# Antibody Fv variants against a PTS EIIA type-4 domain

The target was a PTS EIIA type-4 domain-containing protein from Gemmatimonadota.

Target sequence: MSDGVEQETPVRAIVAGHGTFASGIISAVDQITGRGGQFVAFSNTGLGLDDIQGTLAAALDASHARVIFTDLPAGSCTMAVRRMIRDRPGVLLVTGINLSLLLDFAMQDDADPAHAVQAALDRGRASMVVHGA

Starting Fv, with heavy (H:) and light (L:) chains each numbered sequentially: VH: EVQLQESGPSLVKPSQTLSLTCSVTGDSVTSGLWSWIRKFPGNKLEYMGYILQFGVIVYHPSLKSRISITRDTSKNQYYLQLNSVTTEDTATYYCASLEGDVWGAGTTVTVSS VL: DIVLTQSPATLSVTPGDSVSLSCRASQSVDDDLHWYQQKSHESPRLLIKYVSQSMSGIPSRFSGSGSGTDFTLSINSVETEDFGMYFCQQSLYSPRTFGGGTKLEIK

The two are predicted to dock like this:
Amino acid sequence: MSDGVEQETPVRAIVAGHGTFASGIISAVDQITGRGGQFVAFSNTGLGLDDIQGTLAAALDASHARVIFTDLPAGSCTMAVRRMIRDRPGVLLVTGINLSLLLDFAMQDDADPAHAVQAALDRGRASMVVHGA
Amino acid sequence: EVQLQESGPSLVKPSQTLSLTCSVTGDSVTSGLWSWIRKFPGNKLEYMGYILQFGVIVYHPSLKSRISITRDTSKNQYYLQLNSVTTEDTATYYCASLEGDVWGAGTTVTVSS
Amino acid sequence: DIVLTQSPATLSVTPGDSVSLSCRASQSVDDDLHWYQQKSHESPRLLIKYVSQSMSGIPSRFSGSGSGTDFTLSINSVETEDFGMYFCQQSLYSPRTFGGGTKLEIK
Repeated sequence: MSDGVEQETPVRAIVAGHGTFASGIISAVDQITGRGGQFVAFSNTGLGLDDIQGTLAAALDASHARVIFTDLPAGSCTMAVRRMIRDRPGVLLVTGINLSLLLDFAMQDDADPAHAVQAALDRGRASMVVHGA
Repeated sequence: EVQLQESGPSLVKPSQTLSLTCSVTGDSVTSGLWSWIRKFPGNKLEYMGYILQFGVIVYHPSLKSRISITRDTSKNQYYLQLNSVTTEDTATYYCASLEGDVWGAGTTVTVSS
Repeated sequence: DIVLTQSPATLSVTPGDSVSLSCRASQSVDDDLHWYQQKSHESPRLLIKYVSQSMSGIPSRFSGSGSGTDFTLSINSVETEDFGMYFCQQSLYSPRTFGGGTKLEIK
């Protein structure tokens, strides 16, 4: 592998979730890869739907992020993002993420967000197996 | 322990700007979510506006044209400005954490000529 | 705006009575409904968040229940220190709104 040292990484994605989910999963990506700087963490703690939607919209507008990851397939973060992105072509939502999914996304340098997201999703789904059954 | 304290004038003339300060101790003004709430004569409470993450500020729609909420990280304070006040703005003004677990003591502001 | 309607407006009771205070929302606020107490010359005090989660230091005689549009604050065996105003407040939708309050007063 001939990767160089990353000097500066623009924010590629926002991670949104309950409690410390977003900051926690980003910290794990950073510990494993050194690439946690690609993500902005958002917590829904204390916030209702309208405040979540407005805050995430501001975070998108202040960055170059084209992908939003959420902790659950439903819930206030996911609903707020679904409302917001209807009028924002090119912004993708990936729900119910796990660490393997986010790790794969962080290691990809693919400029096409849709391709990167699909590859990360495939890896995240494949990582969930049952042993001892 | 987080503590909040309001300061500012107790009397403001109609058409002037009401300016209040909330001093925050025990937490950073940049790490918390903070609000301004007022209580009218007759016990009606109103969220005037509040500070969210990433510098987002939400204002009550009825106040949006004349309200401003700002913060100063070096002084660990946040501020309320309410322009063009009328006697209907007479109220007790509180600063509070957005979750409502910490409140200032409140400051009563009378708008009168 | 979400309107929160509190009833009754005034509740006159003798210490030792048990009471229920009602809060009704003009549309569902899920479980994003909170209860505050305000005694004379004091700031509001958060009693219960998210319908039923008691804040630290709140006496066990206070409890909350409900969901969606109908919520109740119950006080089991009212004590003299409990007299004052009680407000519900929703945080799901902007603007965040308070109810009109229930005054709990001595008979």

Nothing was measured in a laboratory, and every structure and effect described here came from computational prediction.

## Step 1: L:Leu92 to Met

L:Leu92 to Met, in CDR-L3, was predicted to be neutral for binding. The leucine had made a backbone-to-backbone hydrogen bond with target Leu49. Methionine kept it, added another with target Asp50 and rested against Leu49. The extra contacts brought no clear gain, perhaps because this position worked mainly through its backbone. The starting design remained the parent.

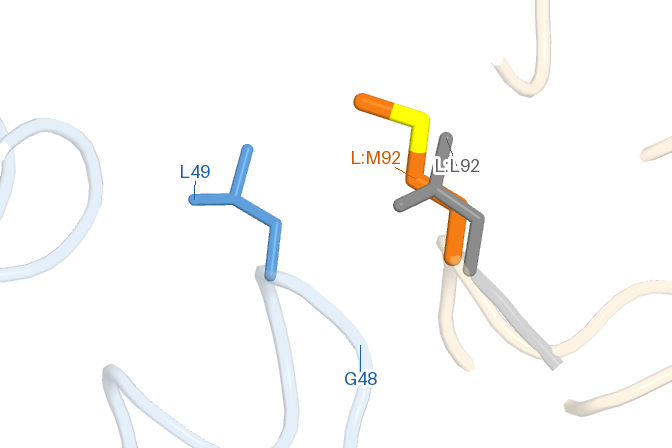
L:Leu92 to Met near target Gly48 and Leu49, with the old side chain gray, the new one orange and target residues blue. Each close-up shows one of several predicted models, with close polar atoms joined by dashes; the description keeps to bonds found in a majority of the models.

## Step 2: L:Asp32 to Gly and L:Tyr93 to Trp

In the variant combining L:Asp32 to Gly with L:Tyr93 to Trp, predicted recognition of the target was intact. The CDR-L1 aspartate had only grazed target Gly48, and glycine made no lasting contact. In CDR-L3, tyrosine's faint contact with target Asp50 gave way to tryptophan lying against target Leu49. These seemed to be peripheral changes, and neither was kept.

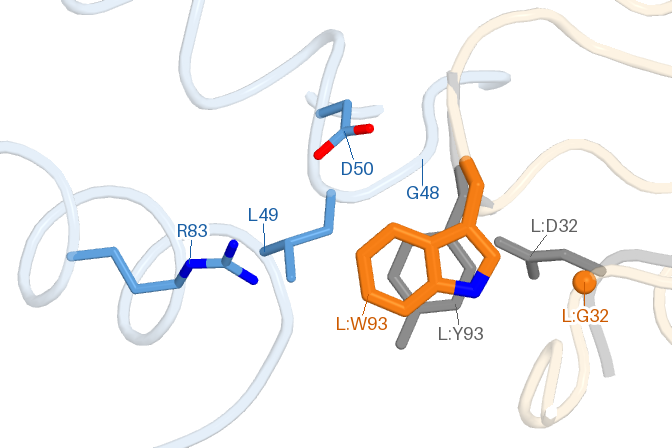
L:Tyr93 to Trp and L:Asp32 to Gly, with target Gly48, Leu49, Asp50 and Arg83.

## Step 3: L:Ser91 to Tyr and L:Arg96 to Tyr

Together, L:Ser91 to Tyr and L:Arg96 to Tyr sharply reduced predicted binding. In the parent's CDR-L3, the serine had shared a backbone hydrogen bond with target Gly48. The arginine had bonded to the backbone of target Gly46 and formed a salt bridge with target Asp51. The variant could not be placed reliably on the target. Lost charge and added bulk were both plausible causes, and the pair was dropped.

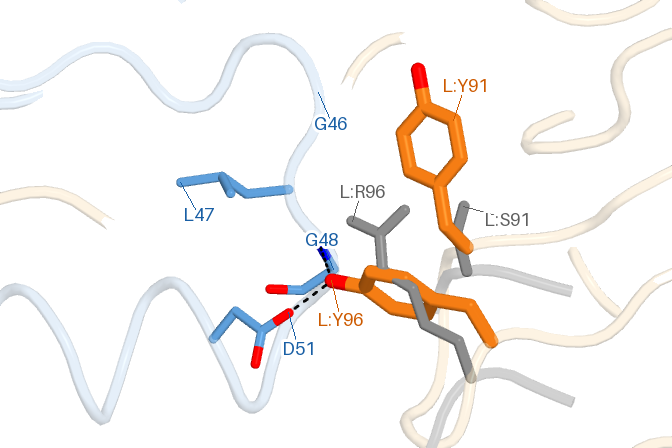
L:Arg96 to Tyr and L:Ser91 to Tyr, with target Gly46, Leu47, Gly48 and Asp51.

## Step 4: L:Asp30 to Ser

L:Asp30 to Ser, in CDR-L1, was computed to be favorable for binding. Neither residue touched the target consistently, so contacts did not explain the gain. Removing a negative charge may have eased the approach to the acidic target residues Asp50 and Asp51. This variant became the parent.

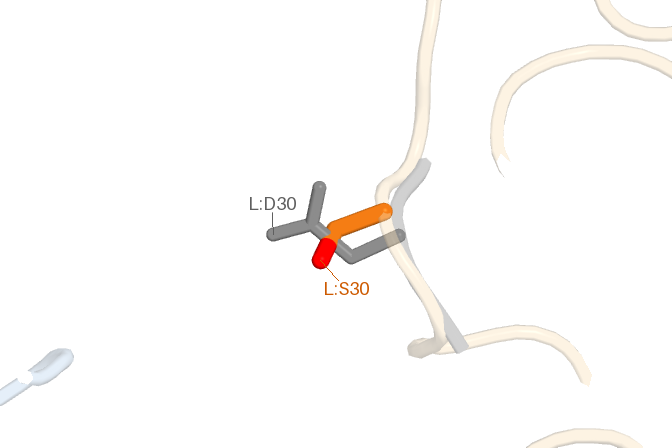
L:Asp30 to Ser, with no target residue near enough to be drawn.

## Step 5: L:Arg96 to Phe

In the L:Arg96 to Phe variant, modelled recognition was far poorer. No dependable binding geometry emerged. A phenyl ring could replace neither the arginine's salt bridge with target Asp51 nor its hydrogen bond to the Gly46 backbone. As a lone mutation, it showed that losing this arginine could suffice to unsettle the modelled complex. The parent was retained.

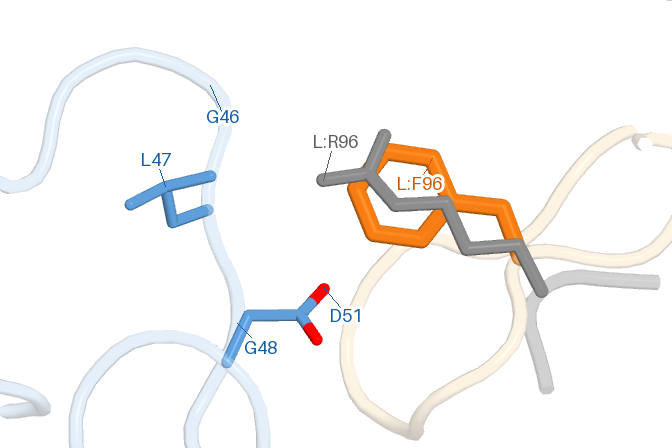
L:Arg96 to Phe, with target Gly46, Leu47, Gly48 and Asp51.

## Step 6: H:Phe54 to Tyr and L:Arg96 to Thr

Pairing H:Phe54 to Tyr with L:Arg96 to Thr cut predicted binding severely. The CDR-H2 phenylalanine had covered target Val40, Phe42, Thr55 and Ala59, a largely nonpolar patch between a strand and a helix. Threonine was too short and lacked the charge to replace the arginine at target Asp51. With the arginine gone and the complex uncertain, the tyrosine's added hydroxyl could not be judged. Both mutations were discarded.

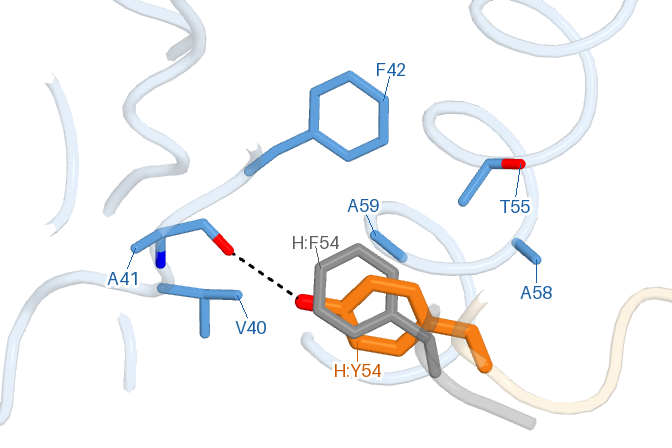
H:Phe54 to Tyr, with target Val40, Ala41, Phe42, Thr55, Ala58 and Ala59.

## Step 7: H:Leu98 to Gln

H:Leu98 to Gln, in CDR-H3, was predicted to be unfavorable for binding. Leucine had brushed target Leu47, and glutamine lightly touched Thr45, Gly46 and Leu47 of the same loop. H:Gln53 also gained a hydrogen bond to the target Ala41 backbone. The contacts gave no clear reason for the decline, though a polar amide may have suited Leu47 less well. The leucine stayed.

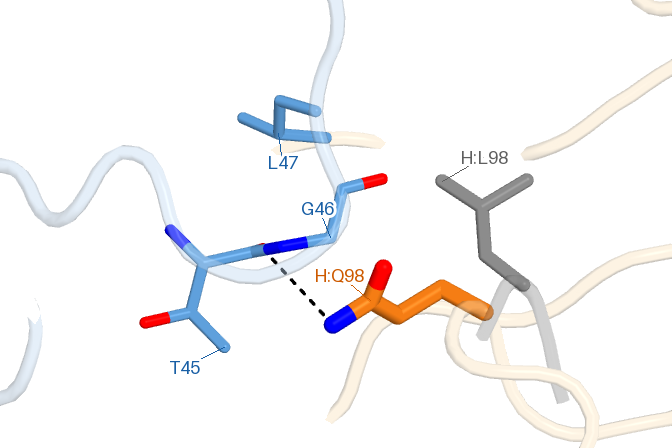
H:Leu98 to Gln beside target Thr45, Gly46 and Leu47.

## Step 8: H:Val58 to Trp and L:Arg96 to Asn

In the variant carrying H:Val58 to Trp and L:Arg96 to Asn, computed recognition was much poorer. The CDR-H2 valine had been just within reach of target Asp51, the arginine's salt-bridge partner. The model found no convincing arrangement for the variant. Replacing the arginine with a short, neutral amide probably accounted for that, leaving the bulky tryptophan's own effect unknown. The parent was unchanged.

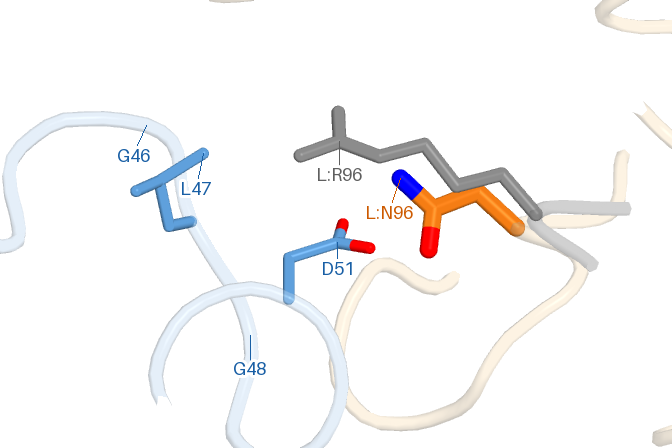
L:Arg96 to Asn, with target Gly46, Leu47, Gly48 and Asp51.

## Step 9: L:Ser94 to Arg

What L:Ser94 to Arg did, basically, was boost predicted binding. This CDR-L3 serine had bonded to target Asp50 through its backbone. Arginine preserved that bond, lay against Asp50 and formed a salt bridge with target Asp51. A second positive side chain at this acidic end of the helix was the likely source of the gain. The mutation was carried into the new parent.

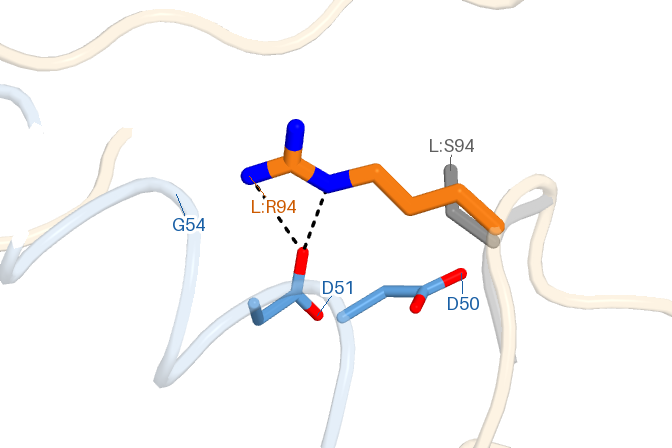
L:Ser94 to Arg beside target Asp50, Asp51 and Gly54.

## Step 10: H:Gln53 to Tyr

H:Gln53 to Tyr, in CDR-H2, was unfavorable for modelled binding. Glutamine had leaned on target Phe42 and hydrogen-bonded to the backbone of target Ser43. Tyrosine kept the Phe42 contact and reached target Leu47, but lost the hydrogen bond. The strand apparently needed a polar partner more than extra ring surface, and the glutamine was kept.

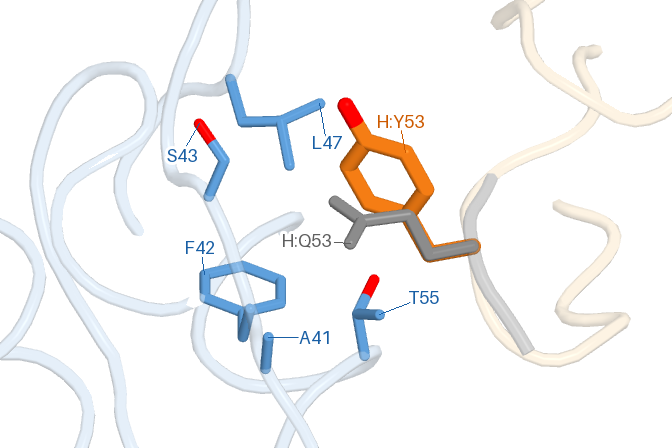
H:Gln53 to Tyr, with target Ala41, Phe42, Ser43, Leu47 and Thr55.

## Step 11: L:Arg94 to Asp

In the L:Arg94 to Asp variant, predicted recognition was far poorer. Aspartate retained the backbone bond and the contact with target Asp50, but the salt bridge to Asp51 disappeared, and L:Tyr93 lost its contact with Asp50. Arginine thus ranked above serine here and aspartate well below arginine, consistent with charge governing this position. The arginine remained in the parent.

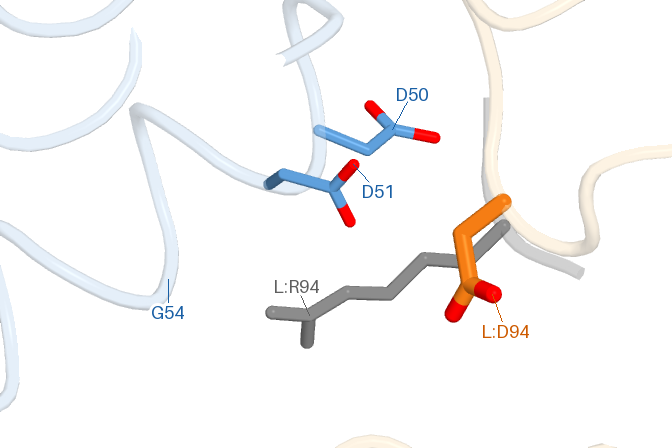
L:Arg94 to Asp beside target Asp50, Asp51 and Gly54.

## Step 12: L:Ser91 to Ile and L:Tyr93 to Arg

The combination of L:Ser91 to Ile and L:Tyr93 to Arg boosted predicted binding. In this parent the serine only skimmed target Gly48, whereas isoleucine settled against target Leu47. Arginine kept the tyrosine's contact with target Asp50 and added a salt bridge, despite lying near the like-charged target Arg83.

Elsewhere, H:Gln53 gained a bond to the target Ala41 backbone, and H:Glu99 shifted from target Gly46 to Thr45. H:Val56 lost contact with target Thr55, and L:Leu92 no longer packed against target Leu49. Both new side chains suited their partners chemically, so neither could take sole credit. The double mutant became the parent.

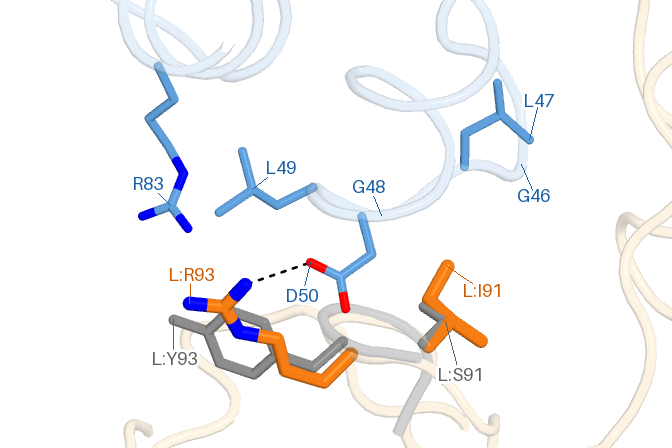
L:Tyr93 to Arg and L:Ser91 to Ile, with target Gly46, Leu47, Gly48, Leu49, Asp50 and Arg83.

## Step 13: H:Glu99 to Arg and L:Arg93 to Leu

H:Glu99 to Arg with L:Arg93 to Leu was computed to be unfavorable for binding. The CDR-H3 position touched target Thr45 before and after. Leucine still met target Asp50 and removed the like-charge pairing with Arg83, but gave up the salt bridge. H:Gln53 also lost its bond to target Ser43. The missing polar contacts may have caused the decline, but the mutations could not be separated, and neither was kept.

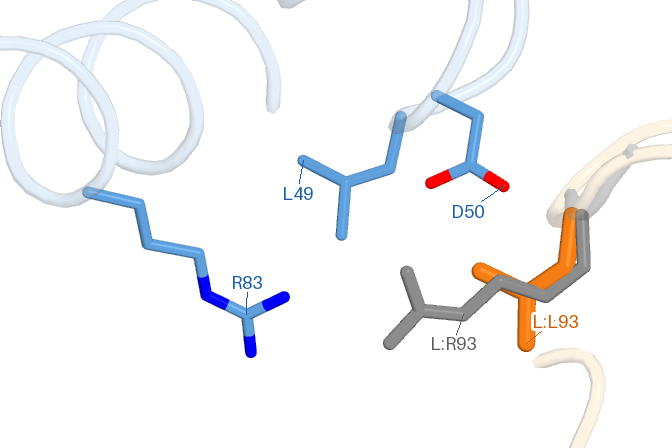
L:Arg93 to Leu, with target Leu49, Asp50 and Arg83.

## Step 14: L:Arg93 to Asp

In the L:Arg93 to Asp variant, modelled recognition was much poorer. The salt bridge with target Asp50 became a close approach of two negative charges. L:Leu92 lost its backbone bond with Asp50, and H:Gln53 lost hold of target Phe42 and Ser43. Asp50 seemed to matter more to this position than the nearby target Arg83 did. The parent stood.

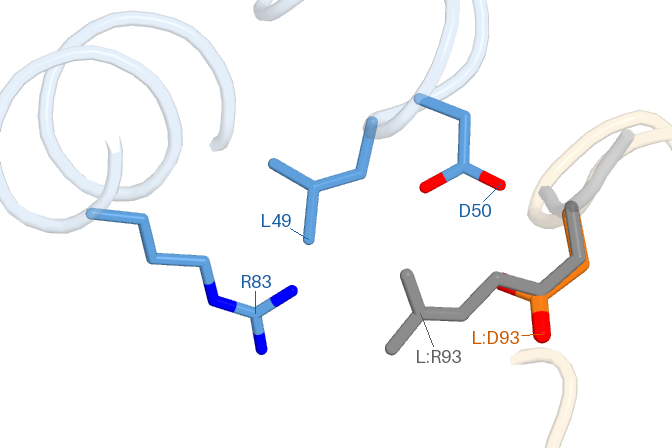
L:Arg93 to Asp, with target Leu49, Asp50 and Arg83.

## Step 15: L:Ile91 to Lys and L:Leu92 to Ile

Introducing L:Ile91 to Lys and L:Leu92 to Ile reduced predicted binding. Lysine exchanged the nonpolar contact with target Leu47 for a hydrogen bond to the target Gly46 backbone, and H:Glu99 regained contact with Gly46. L:Ile92 kept both backbone bonds with target Leu49 and Asp50. That made the lysine the likelier cause, although it was not tested alone. The pair was set aside.

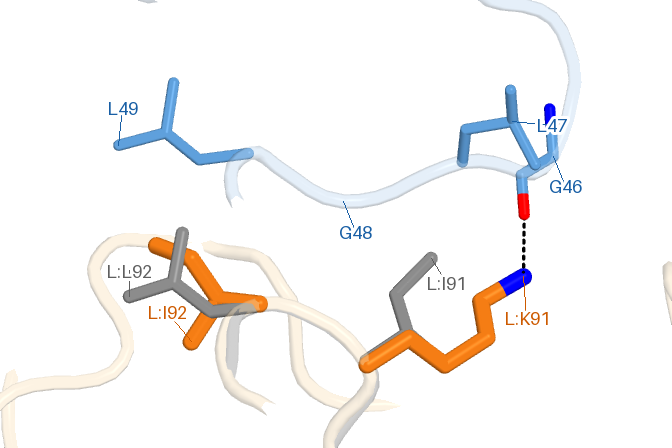
L:Leu92 to Ile and L:Ile91 to Lys, with target Gly46, Leu47, Gly48 and Leu49.

## Step 16: H:Leu52 to Met

H:Leu52 to Met, in CDR-H2, was predicted to be unfavorable for binding. Leucine had rested on target Asp51, and methionine extended the contact to target Leu47 and Thr55. However, neighboring H:Gln53 lost its bond to the target Ala41 backbone. The longer, more flexible side chain may have disturbed the loop's fit. The leucine was retained.

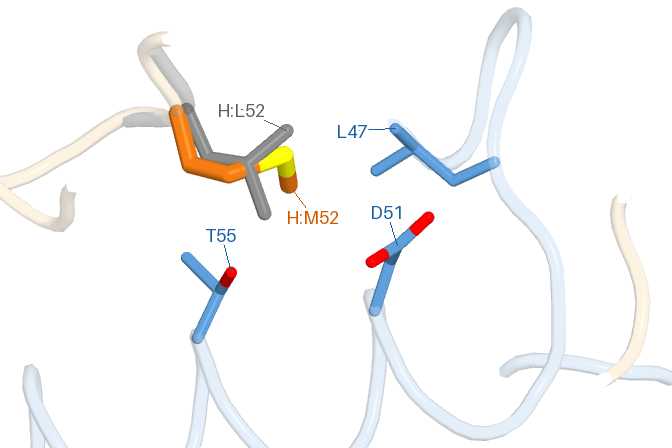
H:Leu52 to Met, with target Leu47, Asp51 and Thr55.

## Step 17: L:Arg96 to Tyr

In the L:Arg96 to Tyr variant, predicted recognition was far poorer. This time the complex could be modelled, with tyrosine hydrogen-bonding to target Asp51 and the Gly48 backbone. The arginine's salt bridge and Gly46 bond were gone. L:Ile91 also lost target Leu47, and H:Gln53 lost target Phe42 and Ser43. Neutral hydrogen bonds apparently could not substitute for the arginine, and the mutation was rejected.

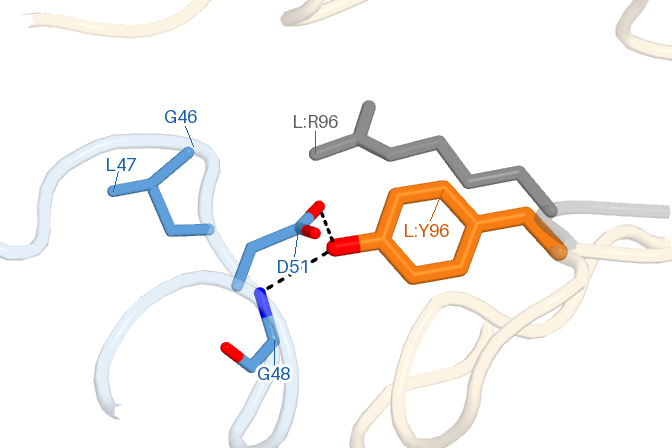
L:Arg96 to Tyr, with target Gly46, Leu47, Gly48 and Asp51.

## The resulting design

The best design overall was the variant from step 12. It carried L:Asp30 to Ser, L:Ser91 to Ile, L:Tyr93 to Arg and L:Ser94 to Arg, with the heavy chain unchanged. Its predicted binding was far better than that of the starting Fv, and its interface was modelled with confidence.

Final sequence: VH: EVQLQESGPSLVKPSQTLSLTCSVTGDSVTSGLWSWIRKFPGNKLEYMGYILQFGVIVYHPSLKSRISITRDTSKNQYYLQLNSVTTEDTATYYCASLEGDVWGAGTTVTVSS VL: DIVLTQSPATLSVTPGDSVSLSCRASQSVSDDLHWYQQKSHESPRLLIKYVSQSMSGIPSRFSGSGSGTDFTLSINSVETEDFGMYFCQQILRRPRTFGGGTKLEIK

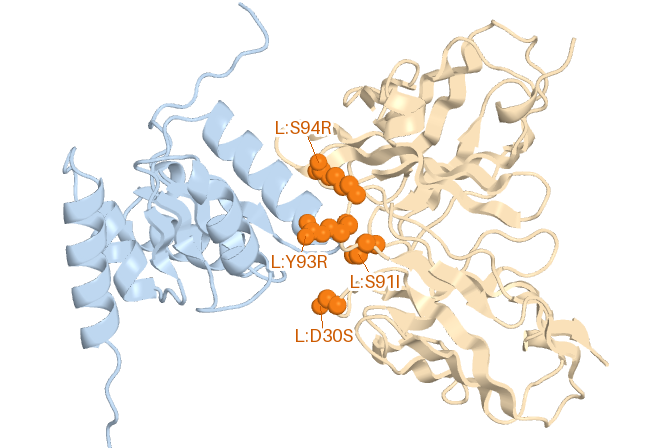
The whole final complex, with the target pale blue, the binder pale orange and the side chains that differ from the start as orange spheres.

## What the predictions favored

Above all, the predictions favored positive charge facing target Asp50 and Asp51. L:Arg96 paired with Asp51 and bonded to the Gly46 backbone, and every variant lacking it fared far worse. L:Arg94 added a second salt bridge to Asp51, while L:Arg93 paired with Asp50. H:Tyr50 also hydrogen-bonded to Asp51 but was never varied.

Around this center, the favored design placed nonpolar L:Ile91 against target Leu47 and used the L:Leu92 backbone to bind Leu49 and Asp50. On the heavy chain, the H:Gln53 amide engaged the target strand at Ala41 and Ser43. H:Phe54 covered target Val40, Phe42, Thr55 and Ala59, though it was never changed on its own. Leucine was preferred to methionine at H:52 and to glutamine at H:98, and serine to aspartate at L:30.

The predictions argued against replacing L:Arg96, placing an acidic side chain at L:93 or L:94, and trading hydrogen bonds to the target strand for a wider contact surface.